Engineer: The target is a bacterial ADP-ribosylglycohydrolase family protein.

Its sequence is: MFGAIIGDTVGSIYEGQQARIKTKDFPFFGLACRYTDDSVCTAAVADILLHNLPPAETMQKWCRTHPRRGYSRIFTQWVYLDEPEPYNLFYNGAAMRVSPAAFLNREELNTALAASDKVTEITHNHPEGMKGARATTHAIWLAFHGESPDSIRKVITAEYGYELSQTVDEIRQHYAFDMTCQGTVPPAIACALEATSFEDAVRNAVSLGGDSDTLAAIAGPIAEALHGIPDEIREQAESRYLTDALGAPQDVLSITREMYQAAAERK

The starting nanobody, numbered sequentially along its chain, is: QLQLVESGGGLVQAGGSLRLSCTASGSANQMGWFRQGPGKEREFVAVIDLSSGITYYVDSVKGRFTISRDNAKNTLYLQMNSLKSEDTAVYYCAAQKIIGGIETDYWGKGTRVTVSS

This is the structural model for those sequences.
């Protein structure tokens, strides 16, 4: 879960049309970095799964208490409906928020995938949206079970039909901004699987020059499961970016800590 | 210790212009402007990455504000055009320097901008 939040935060200043970069040579925590809707939605997913809460209503509550975090127009409309219905989206918002499904459900793959579906289908119930969320959850789950990057690549390719054979350098040469799951999830997985560390994975994702915070929010949890997150990086993220809602009912840092506590107890 | 000294704040009529300056005592990797309006949280305004030259702006100031730097003088500027009453705030210069692989943030004391209607 920290992997998704840190990825979102690091990538947040590089997502805009004039701000995209094609290099790994940037300050990891930029001056204007902040967590965005990617992190708020991930926190909402954690709350839903930890407390067995109604998915749609809980997602709406979290997003309403964190306004102006960069939500899309169609998602904002859904957030304020009295009776929210899925709107058949295949955008990468499906995959960016699902990491708690794998973190909280390490014993059985099918339980992790069912948790992923539960929190995806409330908005992104298009087959490509559901598939992108499942593939992200599955990759994190395999990484927690000690599977090698090559083994994860083979399994995800076989199960979801994604093209994962290109290197990050090859992808970077041709990759352009893409909001779809099918255009975001495979490159993000490739960034994580090629990486030598958590920081390297996030730098890989941002360097593609796409939807940088979402690419990094997907790659980050996979890299967290493979490599862990250095204490210095985690502590900086907490102190710099996660204290703005401290003590509020929808506090991103508090729910994140609760999720890791619960995940540790379920081992 | 990097020191930042802001100047150029003042009273201006709506629709008017101001240029803020921030002099840094040394080099930085990124520099930017933040502001705090009456009864509001401090918010991001603009940042420049000093190696790439890439700039970012909060949406409410895009097309009105321009961040720039004079490398020879270690001075950051914020050109503020078409000012609105909502732009009334204390404006803080900020800089980030990487020391031993660690991002360290530095803040100025601020300069006050008041936009009268």
């Amino acid at each position: 879960m920290f992997g998704a939040i840190i990825g979102d935060t690091v990538g947040s200043i590089y997502e805009g049309q004039q701000a995209r970069i094609k290099t790994k040579d940037f300050p990891f925590f930029g001056l204007a970095c902040r967590y965005t809707d990617d992190s708020v939605c991930t926190a909402a997913v954690a709350d839903i799964l930890l407390h067995n809460l109604p998915p749609a209503e809980t997602m709406q509550k979290w997003c309403r208490t964190h306004p102006r975090r960069g939500y899309s127009r169609i998602f904002t409309q859904w957030v304020y409906l009295d009776e929210p219905e899925p709107y058949n989206l295949f955008y990468n918002g499906a995959a960016m928020r699902v990491s708690p499904a794998a973190f909280l459900n390490r014993e059985e793959l099918n339980t992790a995938l069912a948790a992923s579906d539960k929190v995806t289908e409330i908005t992104h119930n298009h087959p490509e949206g559901m598939k992108g969320a499942r593939a992200t959850t599955h990759a994190i789950w395999l990484a927690f079970h000690g599977e090698s990057p090559d083994s994860i690549r083979k399994v995800i390719t076989a199960e979801y039909g994604y093209e994962l054979s290109q290197t990050v350098d090859e992808i970077r040469q041709h990759y352009a901004f893409d909001m779809t799951c099918q255009g975001t999830v495979p490159p993000a997985i490739a960034c994580a699987l090629e990486a030598t560390s958590f920081e390297d994975a996030v730098r890989n994702a941002v360097s593609l020059g796409g939807d940088s915070d979402t690419l990094a929010a997907i790659a980050g949890p996979i890299a967290e499961a493979l490599h862990g997150i250095p204490d210095e990086i985690r502590e900086q993220a907490e102190s710099r970016y996660l204290t703005d809602a401290l003590g509020a009912p929808q506090d991103v840092l508090s729910i994140t800590r609760e999720m890791y506590q619960a995940a540790a107890e379920r081992k | 210790q990097l020191q930042l000294v802001e100047s150029g704040g003042g009273l201006v009529q709506a629709g008017g212009s101001l240029r803020l300056s921030c002099t840094a005592s040394g080099s930085a990797n990124q520099m930017g402007w933040f502001r705090q309006g009456p009864g509001k949280e401090r918010e991001f305004v603009a940042v420049i990455d000093l190696s790439s030259g890439i700039t970012y702006y909060v949406d409410s100031v895009k097309g009105r504000f321009t961040i720039s730097r004079d490398n020879a003088k270690n001075t950051l500027y914020l050109q503020m055009n078409s000012l609105k009453s909502e732009d009334t705030a204390v404006y803080y210069c900020a800089a980030q320097k990487i020391i031993g692989g660690i991002e360290t943030d530095y803040w100025g004391k601020g300069t006050r901008v008041t936009v009268s209607s």

Analyst: However plausible, the structures and binding effects here are computed, not measured.

Engineer: What does I102N+T104D do? The binder's Ile102 rests against the target's helical Glu232, while Thr104 has no consistent contact.

Analyst: The design is predicted to bind more weakly than the starting nanobody. No reliable bound structure emerges, and the effects of the two edits cannot be separated.

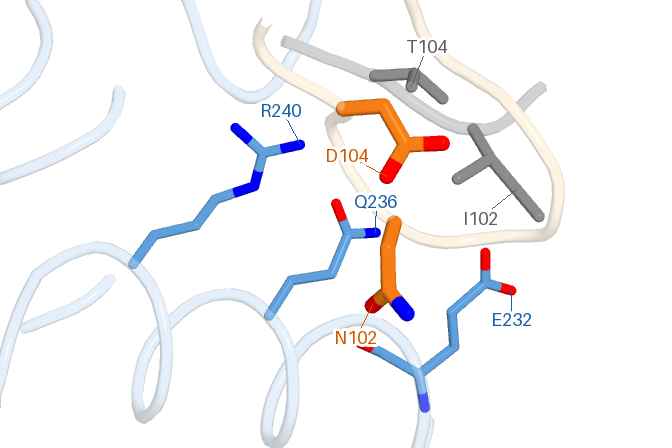
I102N+T104D is overlaid on the earlier pose, with old side chains gray, new ones orange, and target residues Glu232, Gln236 and Arg240 blue. These views use one predicted model apiece and draw its polar contacts as dashes; the text follows the consensus of the predictions, so the two can differ.

Engineer: And Q30I? The binder's Gln30 touches target loop residues Pro27, Gly30 and Leu31, and hydrogen-bonds to the Leu31 backbone.

Analyst: The predicted effect is negative, and the binding geometry is uncertain. Isoleucine's side chain cannot form hydrogen bonds, which may explain the loss.

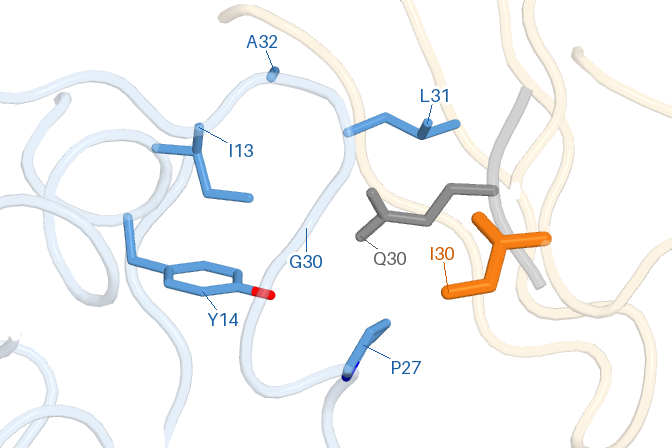
Q30I is shown with target residues including Pro27, Gly30 and Leu31.

Engineer: The binder's Asp105 forms a salt bridge with the target's Arg240. What about D105W?

Analyst: It underperforms in silico, with no dependable pose to inspect. The edit removes a charge and adds a large ring, which may be hard to accommodate here.

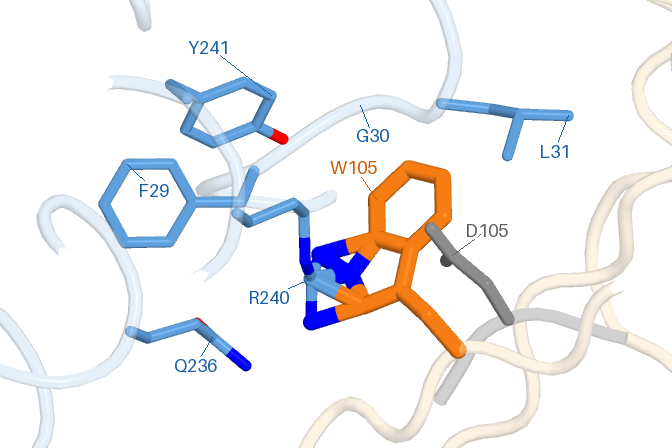
D105W appears with target residues including Leu31, Arg240 and Tyr241.

Engineer: What about Y56D+Q96N? The binder's Tyr56 contacts target Ile13, Tyr14 and Ala19, and its Gln96 contacts target Gly30 and Leu31. They hydrogen-bond to the target backbone at Ile13 and Phe29, respectively.

Analyst: This design is predicted to bind more weakly, and its placement is unclear. Shorter side chains might fail to reach those backbone partners, but neither edit can be singled out.

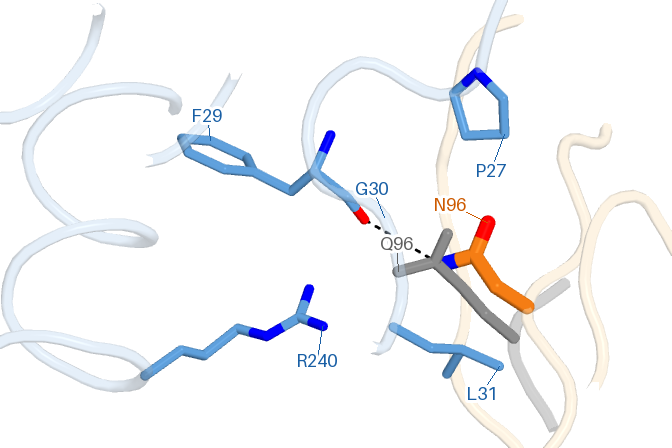
Q96N is shown with target residues including Phe29, Gly30 and Leu31.

Engineer: How does D49F+I54E fare? The binder's Asp49 grazes target Pro27, and its Ile54 sits against target Ala19.

Analyst: It underperforms in silico, so the starting nanobody remains the best design so far. Its contacts cannot be assigned with confidence. A charge beside the target's nonpolar alanine could be costly, as could the added bulk of phenylalanine.

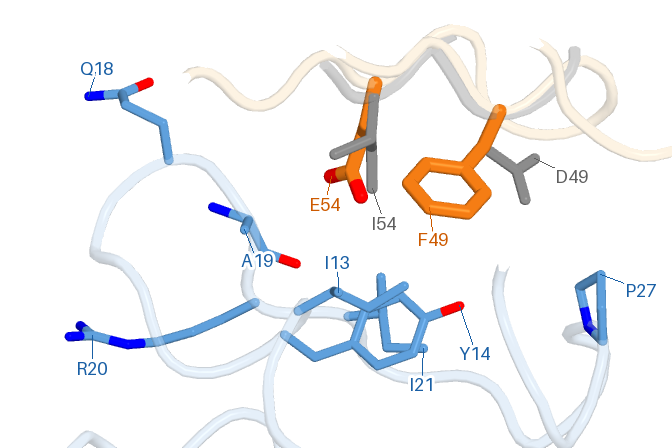
D49F+I54E is overlaid on the earlier pose, with target residues including Ala19, Ile21 and Pro27.

Engineer: The binder's Ser52 makes no lasting contact with the target. What happens with S52L?

Analyst: It is predicted to bind more tightly and becomes the best design so far. Leu52 brushes the target's Ile21, Thr23, Asp25 and Phe26, while the binder's Ile102 loses its packing against target Glu232. Leucine may suit this partly hydrophobic loop, though such light contacts make that tentative.

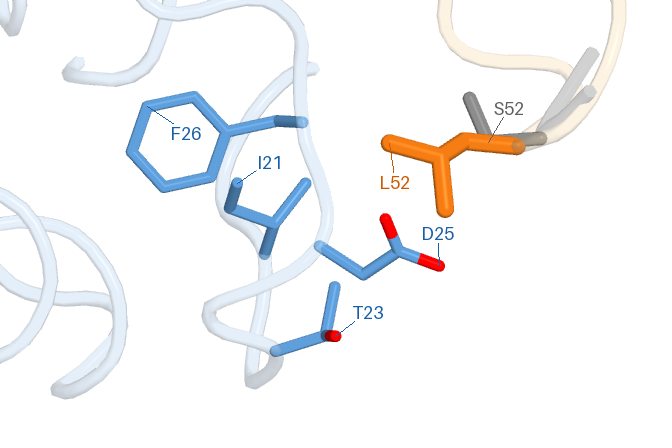
S52L is shown with target Ile21, Thr23, Asp25 and Phe26.

Engineer: On that background, what does S51N+T55D do? The binder's Ser51 has no regular partner, and its Thr55 just reaches target Gln18 and Ala19.

Analyst: The predicted effect is positive, and both edits carry forward. Asn51 still lacks a steady partner, and Asp55 only grazes target Gln18. Elsewhere, binder Gln30, Phe34 and Tyr56 gain packing on target Leu31, Ala32 and Ala19, respectively, while binder Ile54 loses it on target Ile21. The benefit may be indirect, and neither edit alone can take the credit.

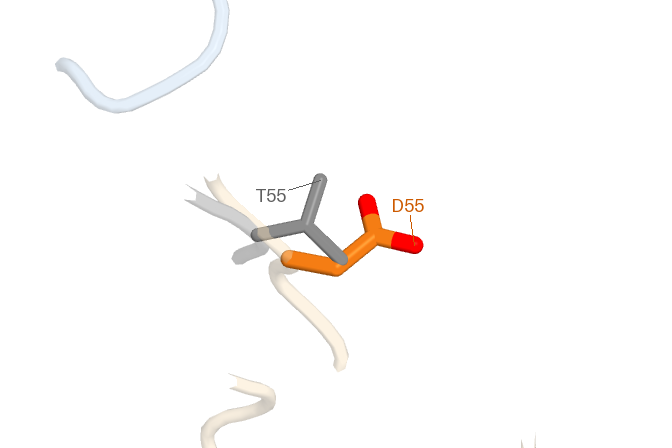
T55D is shown with no target residue near enough to draw.

Engineer: What about Q96I? The binder's Gln96 hydrogen-bonds to the target's Phe29 backbone and lies against Gly30 and Leu31.

Analyst: It is predicted to bind far more weakly. Ile96 touches target Pro27, Gly30 and Leu31, but the hydrogen bond disappears. Among other shifts, the binder's Glu103 loses its backbone bond to target Arg240. Nonpolar packing seems a poor substitute for these polar links.

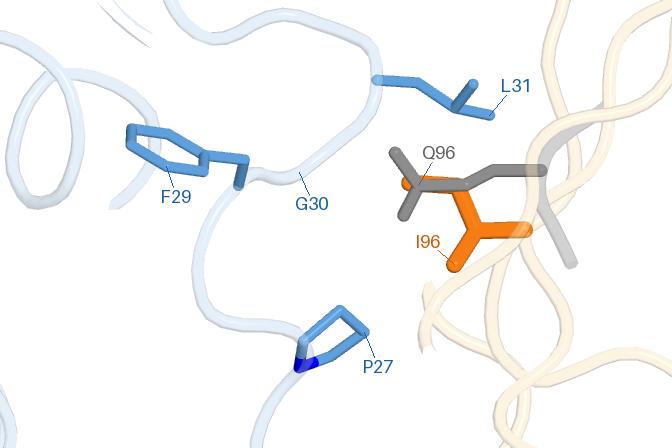
Q96I appears with target Pro27, Phe29, Gly30 and Leu31.

Engineer: And L52D, where the binder's leucine lightly touches target Ile21, Thr23, Asp25 and Phe26?

Analyst: The predicted effect is strongly negative, with no trustworthy pose. Aspartate gives up hydrophobic surface and might also repel the target's Asp25.

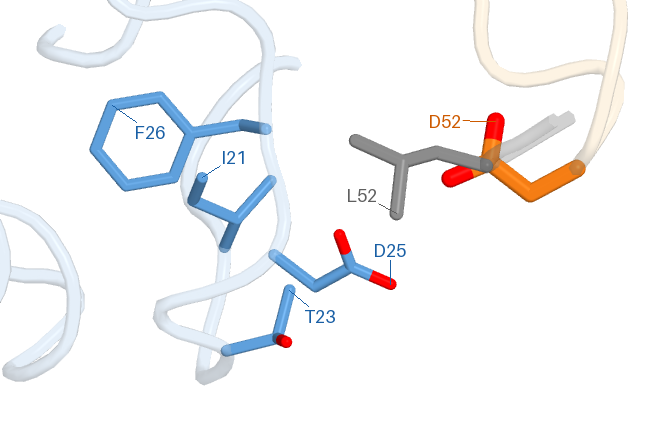
L52D is overlaid on the earlier pose beside target Ile21, Thr23, Asp25 and Phe26.

Engineer: What does L52H do in place of that same leucine and its light loop contacts?

Analyst: It underperforms by a wide margin in silico, so Leu52 stays. His52 meets target Thr23 and hydrogen-bonds to the Asp25 backbone. However, binder Phe34 loses packing on target Leu31 and Ala32, as does binder Tyr56 on target Ala19. The new bond may come at the expense of the wider fit.

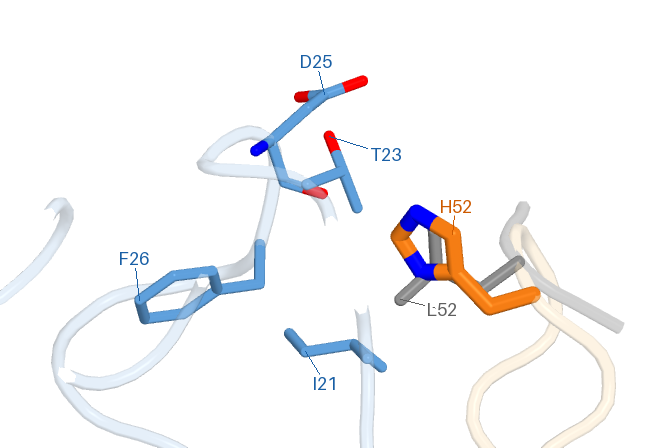
L52H is shown with target Ile21, Thr23, Asp25 and Phe26.

Engineer: The binder's Glu103 hydrogen-bonds to the backbone of target Phe28 and Phe29 and rests on Phe29, while its own backbone bonds to target Arg240. How does E103Q fare?

Analyst: It is predicted to bind much more weakly. Gln103 keeps the phenylalanine contacts but loses the bond to Arg240. A charged carboxylate may accept backbone hydrogen bonds more strongly than an amide, and may also favor the nearby arginine.

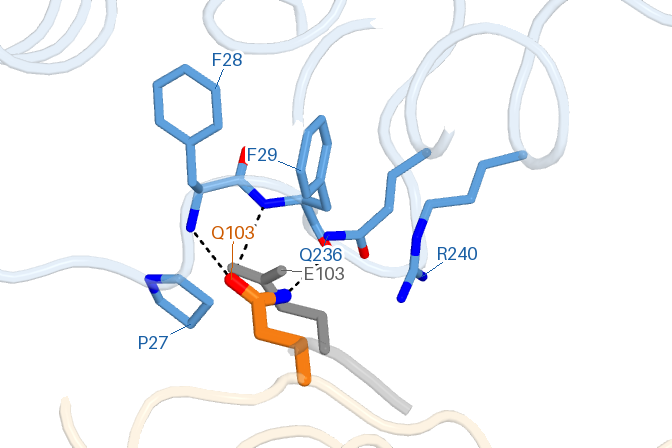
E103Q appears with target residues including Phe28, Phe29 and Arg240.

Engineer: What about Q96W, replacing the binder glutamine that bonds to target Phe29 and touches Gly30 and Leu31?

Analyst: In silico it underperforms heavily, and no clear binding arrangement emerges. Tryptophan is probably too bulky to reproduce glutamine's fit against the loop backbone.

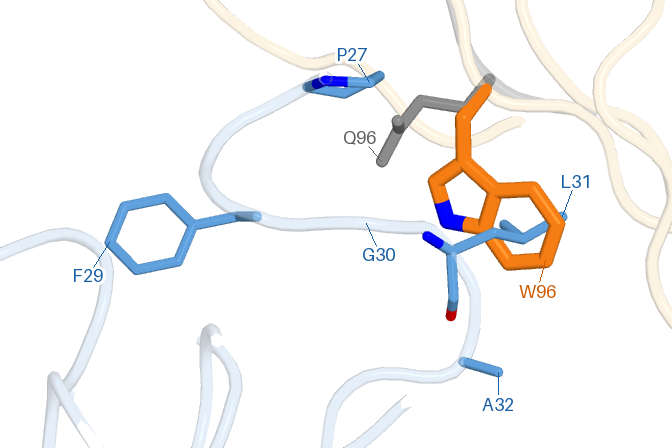
Q96W is overlaid on the earlier pose, with target residues including Phe29, Gly30 and Leu31.

Engineer: In the best design so far, Tyr56 lies against the target's Ile13 and Ala19. What does Y56W do?

Analyst: It outperforms that design in silico and is kept. Trp56 hydrogen-bonds to the target's Ile13 backbone and contacts Ile13 and Tyr14. Indole offers a broad surface together with a hydrogen-bond donor. That plausibly outweighs the packing lost by binder Phe34 on target Ala32 and by binder Asp105 on target Leu31.

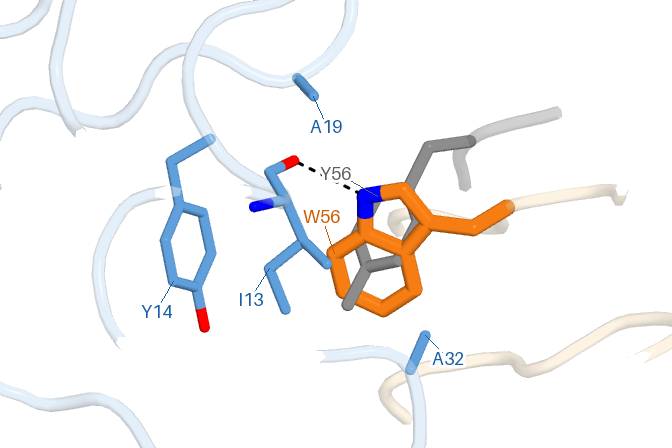
Y56W is shown with target Ile13, Tyr14, Ala19 and Ala32.

Engineer: And W56M, exchanging that tryptophan on target Ile13 and Tyr14 for a flexible side chain?

Analyst: The predicted effect is negative. Met56 touches target Ile13 and Ala19 but lacks the hydrogen bond and the Tyr14 contact. Extra packing from binder Ile54, Gln96 and Asp105 apparently fails to compensate.

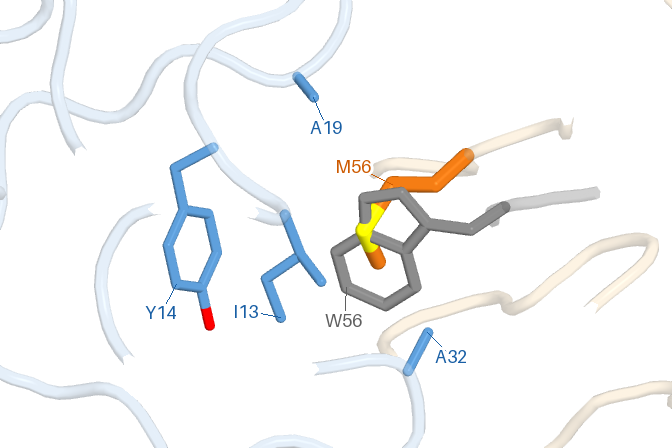
W56M appears with target Ile13, Tyr14, Ala19 and Ala32.

Engineer: The binder's Ile102 now skims the target's helical Glu232 and Gln236. What happens with I102Y?

Analyst: The design is predicted to bind more weakly. Tyr102 both presses against target Glu232 and hydrogen-bonds to it, so the contacts do not explain the result.

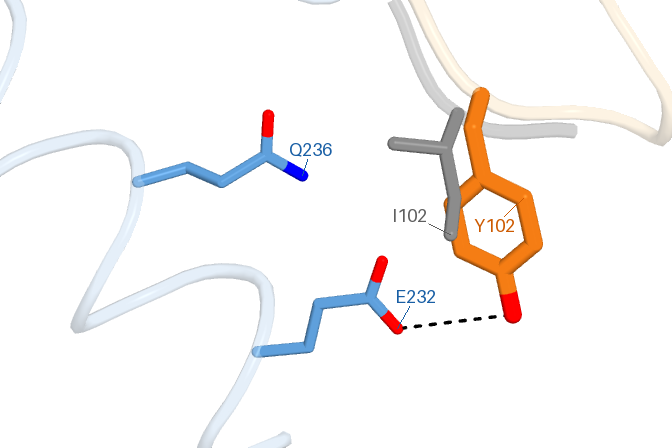
I102Y is shown with target Glu232 and Gln236.

Engineer: What about D105Q, at the binder aspartate that forms the salt bridge with target Arg240?

Analyst: Predicted binding is essentially unchanged, and Asp105 stays. Gln105 lies against target Leu31 and Arg240, while binder Gln30 loses packing on target Pro27. The salt bridge thus seems replaceable, suggesting that tryptophan's difficulty here involves more than lost charge.

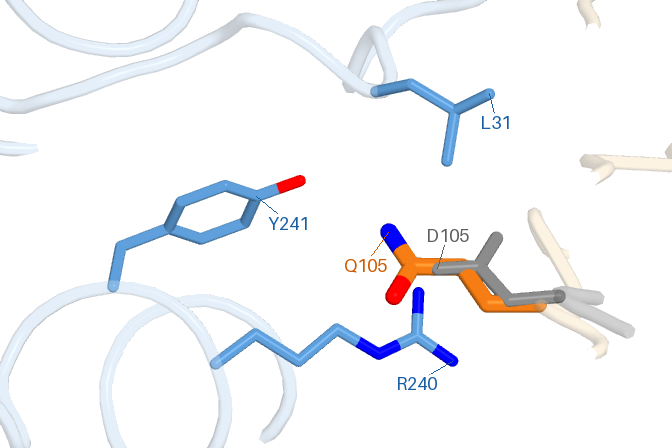
D105Q appears with target Leu31, Arg240 and Tyr241.

Engineer: Which design is best overall?

Analyst: The one carrying S51N+S52L+T55D+Y56W. It is predicted to bind far more tightly than the starting nanobody, with a confidently modelled interface.

Its sequence is: QLQLVESGGGLVQAGGSLRLSCTASGSANQMGWFRQGPGKEREFVAVIDLNLGIDWYVDSVKGRFTISRDNAKNTLYLQMNSLKSEDTAVYYCAAQKIIGGIETDYWGKGTRVTVSS

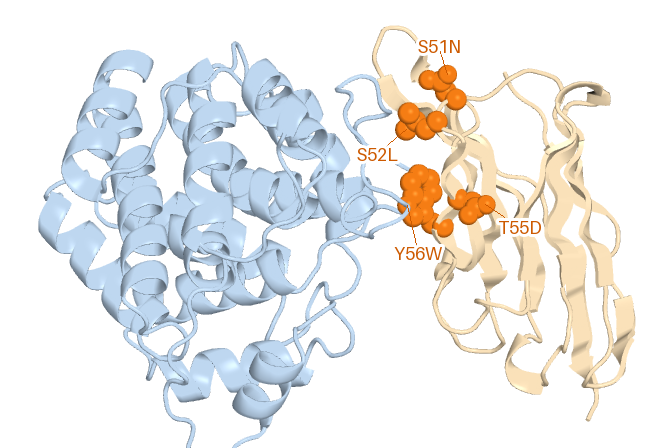
The whole final complex shows the target in pale blue and the binder in pale orange, with the S51N+S52L+T55D+Y56W side chains as orange spheres.

Engineer: What does this target want from a binder?

Analyst: The predictions favor hydrogen bonds to its loop backbone, surrounded by nonpolar packing. Binder Gln30, Trp56, Gln96 and Glu103 supply those bonds to target Leu31, Ile13, Phe29 and the Phe28–Phe29 pair, respectively. Binder Phe34, Phe44, Val47 and Ala94 cover the target's Leu31–Ala32 patch, while binder Ile54 and Ile98 meet target Ala19 and Pro27.

On the binder, the predictions prefer leucine at 52, tryptophan at 56, and Asn51 with Asp55 as a pair, and they accept aspartate or glutamine at 105. They argue most strongly against isoleucine or tryptophan at 96, glutamine at 103, and aspartate or histidine at 52. They also disfavor isoleucine at 30, methionine at 56, tyrosine at 102 and tryptophan at 105. An added hydrogen bond alone does not ensure tighter predicted binding, and the favored design keeps the existing backbone bonds while adding hydrophobic surface beside the target's loops.